Designing a minibinder for a Kangiella DUF2059 protein

How can a small protein grip a mostly helical surface where methionines, leucines and aromatic rings lie among scattered polar and acidic groups? That is the problem posed by the DUF2059 domain-containing protein from Kangiella, approached here with a 65-residue binder of three helices. All structures and outcomes below are computed predictions, plausible but unverified by measurement.

Target sequence: MKLTQSLALFFFVILGSSASLANDQGQSNDAHTQAIIDILDAIDTPNITRRAMMNSFAQDTSGDISDEFANCVNQNLTDDMLYEMFIPVYRTNLDQNTTANLAEFFQTETGKKFGIIVRIQTGEDLPMPNMTAEDMRVYTQYENDILSLGNDQLVADAEAAGMQMGMQLGLDCADSL

Starting binder: VLRAFWRRFWRFLTDNGDDDAFRAFRRRFRRLEDRLEDALASNDGLDDDERRALFRRILDFVERL

Backbone model:
Amino acid sequence: MKLTQSLALFFFVILGSSASLANDQGQSNDAHTQAIIDILDAIDTPNITRRAMMNSFAQDTSGDISDEFANCVNQNLTDDMLYEMFIPVYRTNLDQNTTANLAEFFQTETGKKFGIIVRIQTGEDLPMPNMTAEDMRVYTQYENDILSLGNDQLVADAEAAGMQMGMQLGLDCADSL
Amino acid sequence: VLRAFWRRFWRFLTDNGDDDAFRAFRRRFRRLEDRLEDALASNDGLDDDERRALFRRILDFVERL
Repeated sequence: MKLTQSLALFFFVILGSSASLANDQGQSNDAHTQAIIDILDAIDTPNITRRAMMNSFAQDTSGDISDEFANCVNQNLTDDMLYEMFIPVYRTNLDQNTTANLAEFFQTETGKKFGIIVRIQTGEDLPMPNMTAEDMRVYTQYENDILSLGNDQLVADAEAAGMQMGMQLGLDCADSL
Repeated sequence: VLRAFWRRFWRFLTDNGDDDAFRAFRRRFRRLEDRLEDALASNDGLDDDERRALFRRILDFVERL
């Protein structure tokens, strides 16, 4: 009973996930998805996300999160999982033109400085970039695209993704609780 | 975006997760504010209006991302 039920669930999850992921990526606008990947790469999203996790753990006042659990989460929260989760959130909520402009912004000298500042915020030991009046001009050129990173639906979908990942990793790392 | 993801991640795992994530972000954000203000203040190539505008926009960007 348990073994048969477990095999059926495992089989459906594997086949459904593989077919859905391959189908979505194969039928999606590759330029749209590639621009999103370029954005996530430019700001070093996997590492800033994991670093933010460890910063929150360091502030844990509840005592419910052990070092062992935190390490389990950090080890199991892989780059691939983060990309696979963030790509649909961005793709659903930002059109191709917006993602192309954002990817372009992060390749400018200004955009690279903004990326460094995000890395500093999450705890990377880097010197503060030297900002200039040209940086204000470049930011203004991309301002509407940058402001779209905080749109309400994008934020709501990011919240849902975080809850789903927390549930999955909570189950995967439960023995460390 | 990333902060929203992160807050919900921890809220699911612990009763205090939202508050811990918020305090972790705010603690580092205050340090970033101080460092950015000092760096902009030491830049002779910017006037006061430019310094203030960049300060506000950079911090808003960090909060949005």

Each step mutates the running best, initially the starting binder, and is compared with it. Mutated residues always belong to the binder.

1. Is the Phe12 to His variant predicted to be the better binder? No, it is predicted to be comparable. In the first helix, Phe12 rests against the target's Gly166 and Met167. Histidine keeps Met167 and trades Gly166 for Met163, suggesting that a smaller, more polar ring serves about as well. The running best stays.

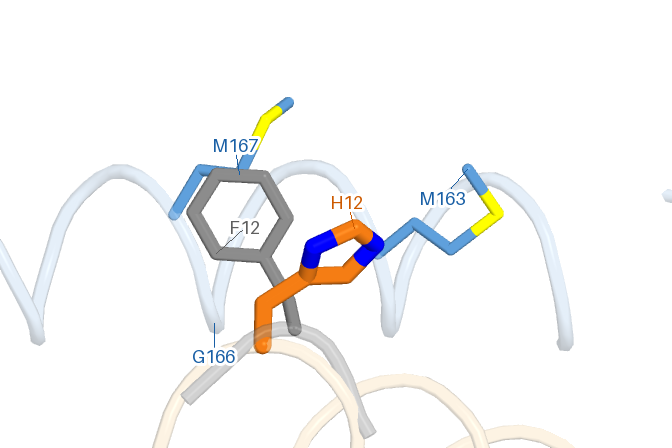
Phe12 to His beside the target's Met163, Gly166 and Met167, with the old side chain gray, the new one orange and target residues blue. Here and below, any dashes link polar atoms that lie close in one sampled model; the text counts only contacts that most of the models share.

2. True or false: the Asp60 to Arg variant and the running best are expected to bind about equally? False; the variant is predicted to bind worse and is dropped. The binder's Asp60, in the third helix, only grazes the target's Leu147. Arginine brushes Leu147 and Glu143 but forms no salt bridge. Such faint contacts do not explain the loss.

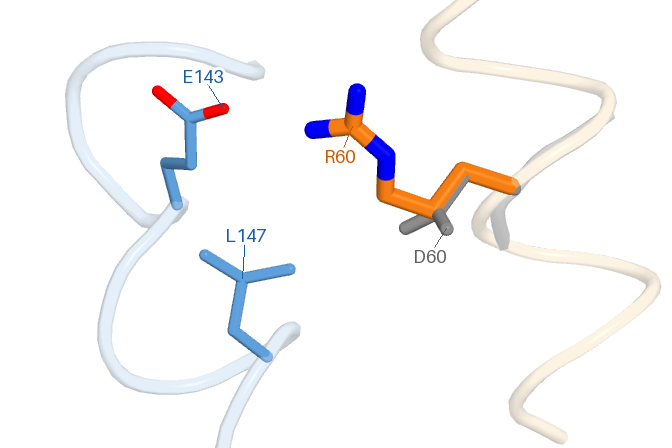
Asp60 to Arg near the target's Glu143 and Leu147.

3. Would the Phe12 to Arg variant bind more weakly than the running best, or more strongly? More weakly, the prediction says, so Phe12 stays. Arginine retains the target's Gly166 and Met167 and adds Met163, while the binder's Phe9 loses the target's Val73. One possible cost is placing a full charge against an uncharged, methionine-lined patch.

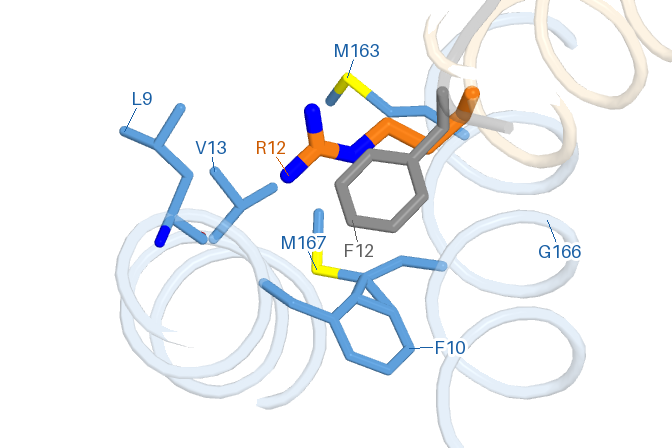
Phe12 to Arg with the target's Met163, Gly166 and Met167.

4. Would Val1 to Ile count as an affinity-maturing change? No, predicted affinity stays flat. At the binder's N-terminus, valine touches the target's Tyr90 and Leu154, and isoleucine also reaches Phe86 and Leu149. Both suit this hydrophobic spot, but the extra reach brings no evident gain, and valine is kept.

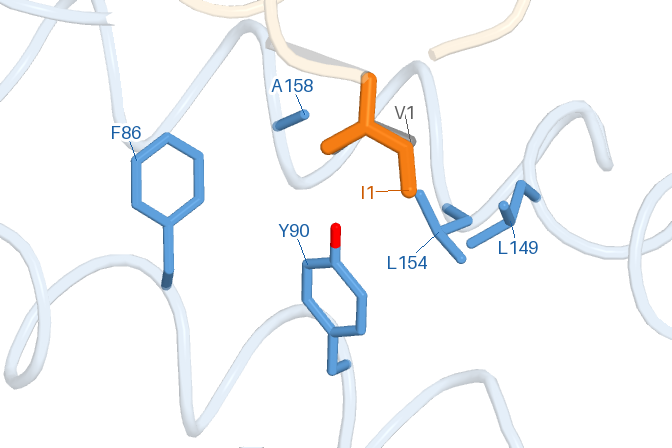
Val1 to Ile among the target's Phe86, Tyr90, Leu149 and Leu154.

5. Does binding survive Phe29 to Lys intact? No, it is predicted to weaken. Phe29, in the second helix, lies against the target's Gln121, which lysine hardly reaches. A flat ring probably covers the glutamine better than a flexible, charged chain does. The mutation is discarded.

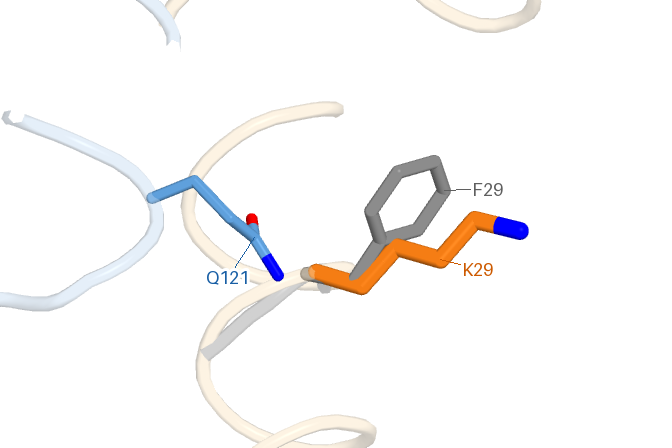
Phe29 to Lys beside the target's Gln121.

6. Will the target be bound less tightly after Phe12 to Leu together with Phe61 to Gln? Yes, far less tightly by prediction, with no reliable placement of the binder, and both are dropped. Phe12 had touched the target's Gly166 and Met167, while Phe61, in the third helix, had nestled against the target's Phe106, Phe114 and Val118. A polar amide in that hydrophobic cluster is the likelier culprit, though neither mutation is tested alone.

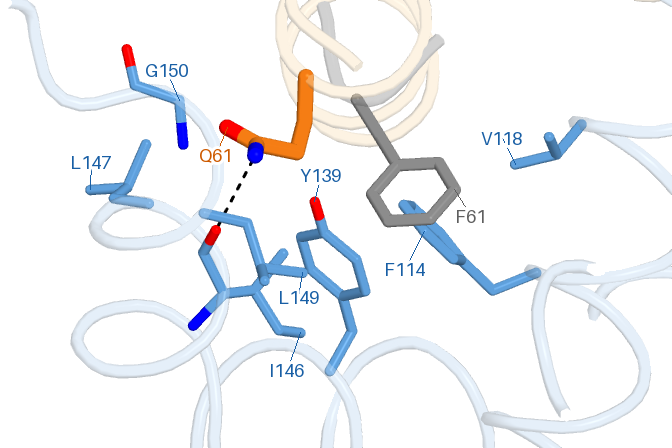
Phe61 to Gln with the target's Phe114, Val118, Tyr139 and Ile146.

7. Is the Phe9 to Leu variant predicted to be the better binder? No, it is predicted to be worse, and Phe9 stays. This first-helix ring contacts the target's Val73, Gly162, Met165, Gly166 and Leu169. Leucine gives up Val73 and Gly166 and picks up Met53. Since both side chains are hydrophobic, the short, branched shape may be what fits poorly.

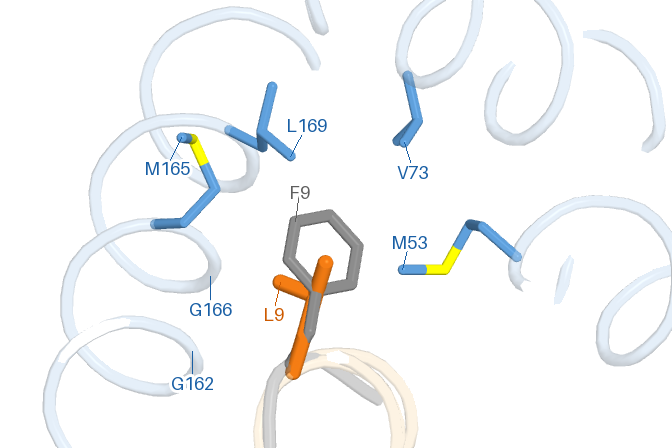
Phe9 to Leu among the target's Met53, Val73, Met165 and Leu169.

8. True or false: a variant with Trp6 to His and Phe9 to Met should bind about as well as the running best? False; it is predicted to bind better and becomes the running best. In the first helix, His6 preserves tryptophan's hydrogen bonds to the target's Ser56 and Ala52 backbone with a smaller ring. Met9, like leucine, exchanges the target's Val73 and Gly166 for Met53, but it also reaches Leu77, and the binder's Leu13 takes over Val73. An unbranched chain may fit this recess well, although the gain cannot be assigned to either mutation.

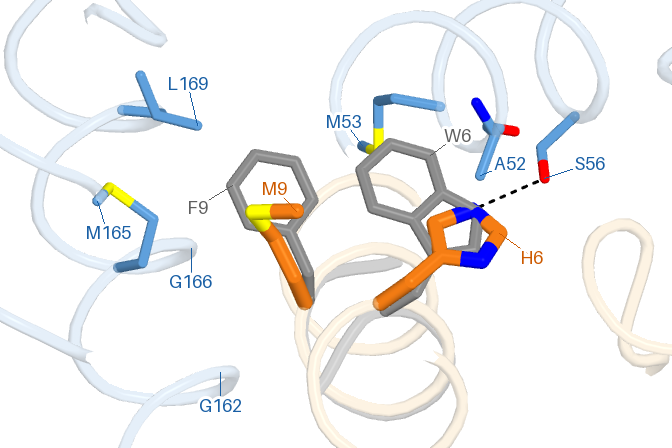
Trp6 to His and Phe9 to Met with the target's Ala52, Met53, Ser56, Met165 and Leu169.

9. Would the Phe25 to Asn variant bind more weakly or more strongly? More weakly, according to the prediction, so it is set aside. Phe25, in the second helix, leans on the target's Gln121 and shares a hydrogen bond with it that involves backbone. Asparagine loses that bond and nearly all contact. As at position 29, a broad ring seems to serve Gln121 better than a polar replacement.

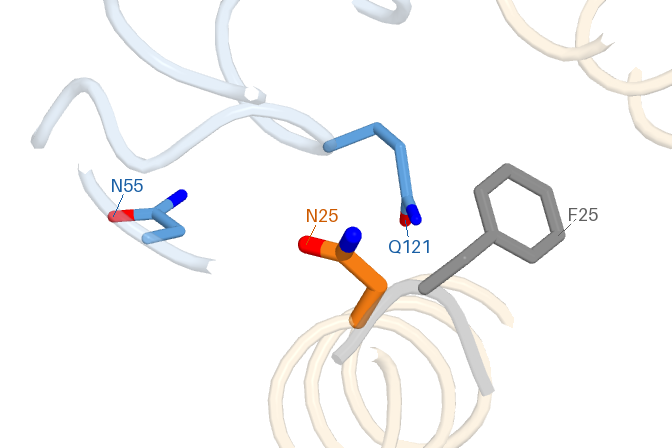
Phe25 to Asn near the target's Asn55 and Gln121.

10. Would Phe12 to Ile be expected to mature affinity? No, predicted affinity is about level. In the running best, Phe12 touches the target's Met163, Gly166 and Met167, and isoleucine does the same. Aromatic character appears unnecessary here, but the running best is unchanged.

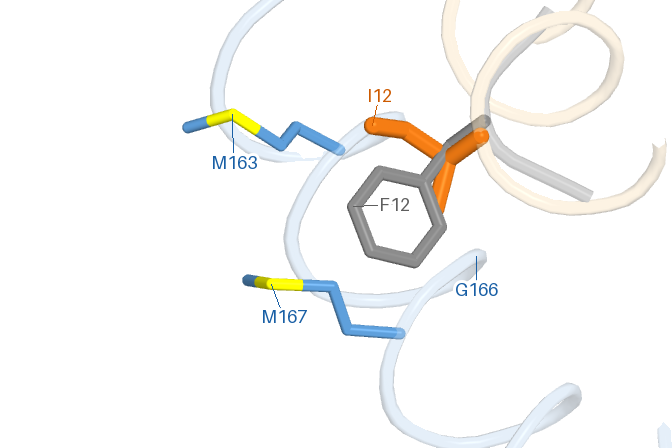
Phe12 to Ile against the target's Met163, Gly166 and Met167.

11. Does binding survive Val1 to Ile combined with Leu32 to Gln? No, it is predicted to weaken sharply, leaving no dependable model of the complex, and the pair is dropped. Val1 had touched the target's Tyr90, Leu149 and Leu154, and Leu32, in the second helix, the target's Ile117 and Gln121. Ile1 alone was neutral in the starting binder, so suspicion falls on putting a polar glutamine against Ile117.

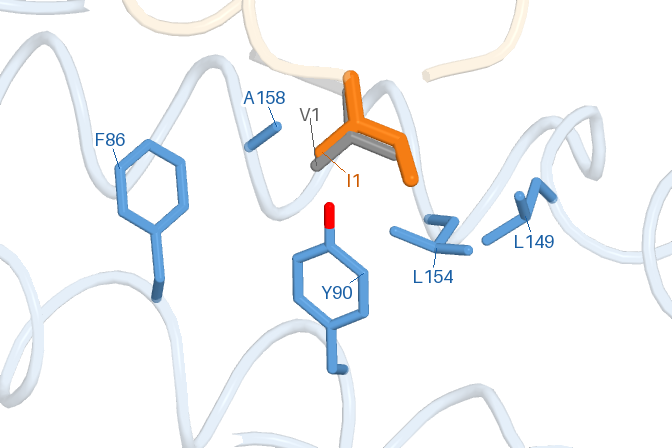
Val1 to Ile with the target's Phe86, Tyr90, Leu149 and Leu154.

12. Will the target be bound less tightly after Leu36 to Trp? Yes, predicted binding is far weaker, and the binder's position becomes uncertain. Leu36, in the second helix, sits against Met128 in a target loop. Tryptophan is also hydrophobic, so its bulk is the probable trouble, crowding either that loop or the binder's own helices. Leucine stays.

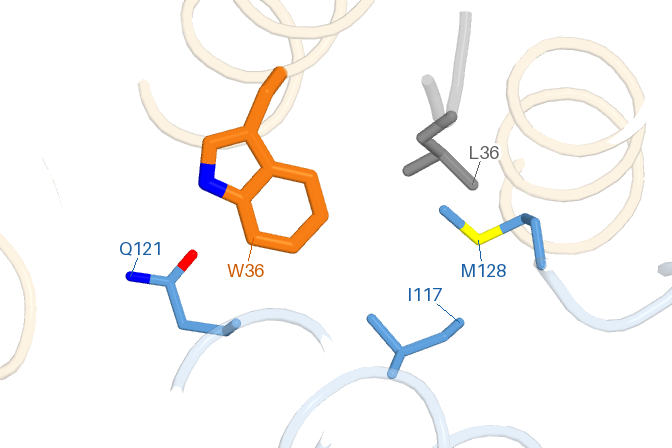
Leu36 to Trp, laid onto the earlier design's pose, with the target's Ile117, Gln121 and Met128.

13. Is the variant with Leu32 to Tyr and Phe61 to Ile predicted to be the better binder? No, it is predicted to be far worse, with no trustworthy bound arrangement, and is discarded. Leu32 had met the target's Ile117 and Gln121, and Phe61 the target's Phe106, Phe114, Val118 and Ile146. Tyrosine may overfill the first site, or isoleucine underfill the second; this step cannot separate them.

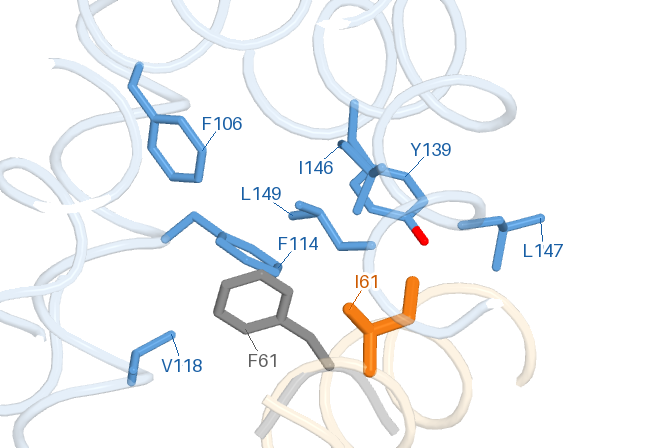
Phe61 to Ile among the target's Phe106, Phe114, Val118 and Ile146.

14. True or false: the Phe12 to Gly variant and the running best should bind about equally? False; the variant is predicted to bind better and is carried forward. Glycine all but abandons the target's Met163, Gly166 and Met167. Meanwhile the binder's Trp10, Arg11 and Leu13 gain contact with the target's Ile65, Met163 and Phe57, respectively, though Met9 loses Leu169. Glycine usually destabilizes helices, but removing the side chain may let this one settle more favorably. The contacts alone do not establish that.

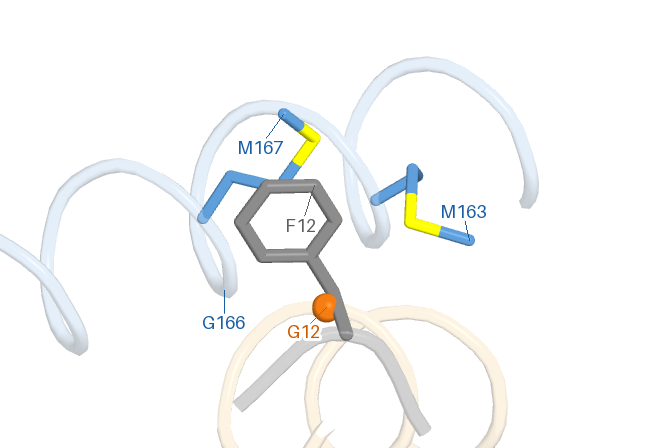
Phe12 to Gly opposite the target's Met163, Gly166 and Met167.

15. Would the Asp20 to Val variant bind more weakly or more strongly? More strongly, the prediction says, making it the running best. The binder's Asp20, in the second helix, holds a negative charge close to the target's Asp60. Valine removes that pairing and fits against the target's Ser56, Gln59 and Asp60. Relief of repulsion and added packing probably both help.

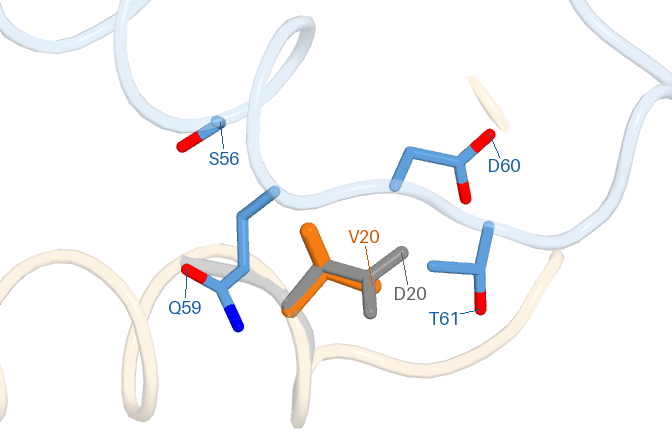
Asp20 to Val beside the target's Ser56, Gln59 and Asp60.

16. Would Arg57 to Lys be an affinity-maturing change? No, predicted affinity holds steady. In the third helix, both side chains lie along the target's Met136 and Tyr139 and form a salt bridge with its Glu143. A long chain with a positive tip seems sufficient, and arginine is retained.

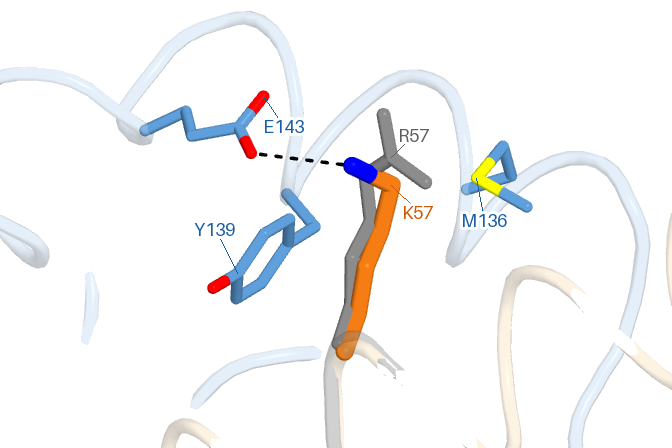
Arg57 to Lys with the target's Met136, Tyr139 and Glu143.

17. Does binding survive Arg8 to Lys together with Arg64 to Ile? Yes, it is predicted to be about the same, and neither is adopted. Lys8, in the first helix, keeps arginine's contacts with the target's Glu159, Gly162 and Met163. Late in the third helix, Arg64 had touched the target's Leu147, Leu149 and Gly150 and hydrogen-bonded to the Leu147 backbone. Isoleucine keeps only Leu149, so that bond appears dispensable, at least alongside Lys8.

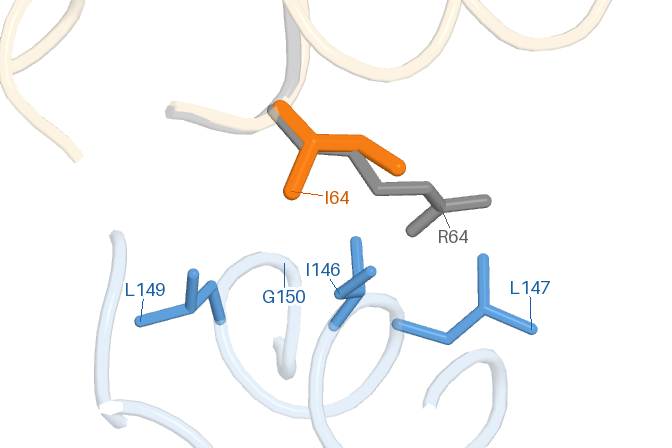
Arg64 to Ile near the target's Leu147, Leu149 and Gly150.

The best design overall comes from step 15 and carries Trp6 to His, Phe9 to Met, Phe12 to Gly and Asp20 to Val. It is predicted to bind far better than the starting binder, with a confidently modelled interface.

Final binder: VLRAFHRRMWRGLTDNGDDVAFRAFRRRFRRLEDRLEDALASNDGLDDDERRALFRRILDFVERL

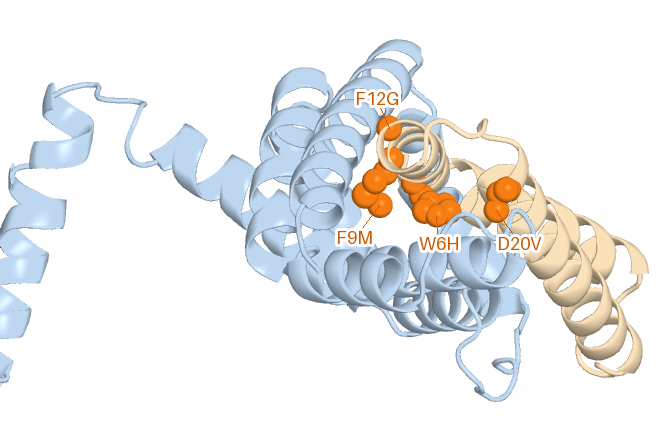
The whole final complex, with the target pale blue, the binder pale orange and side chains that differ from the start as orange spheres.

What, then, does this target want? On the binder's first helix, the predictions favor a hydrophobic face of Leu2, Phe5, Met9, Trp10 and Leu13, though most of these are never mutated. They favor hydrogen-bonding His6 paired with flexible Met9, and glycine at position 12, where histidine and isoleucine merely match phenylalanine. Position 20 does better with valine than with an acid facing the target's Asp60.

Along the other helices, they favor phenylalanines at 25 and 29 near the target's Gln121 and leucine at 36 against its Met128. Leu32 and Phe61 look worth preserving, although the evidence comes only from paired mutations. Either arginine or lysine at 57 serves the target's Glu143.

The predictions argue against leucine alone at binder position 9, arginine at 12 or 60, asparagine at 25, lysine at 29 and tryptophan at 36, and more tentatively against polar or resized side chains at 32 and 61.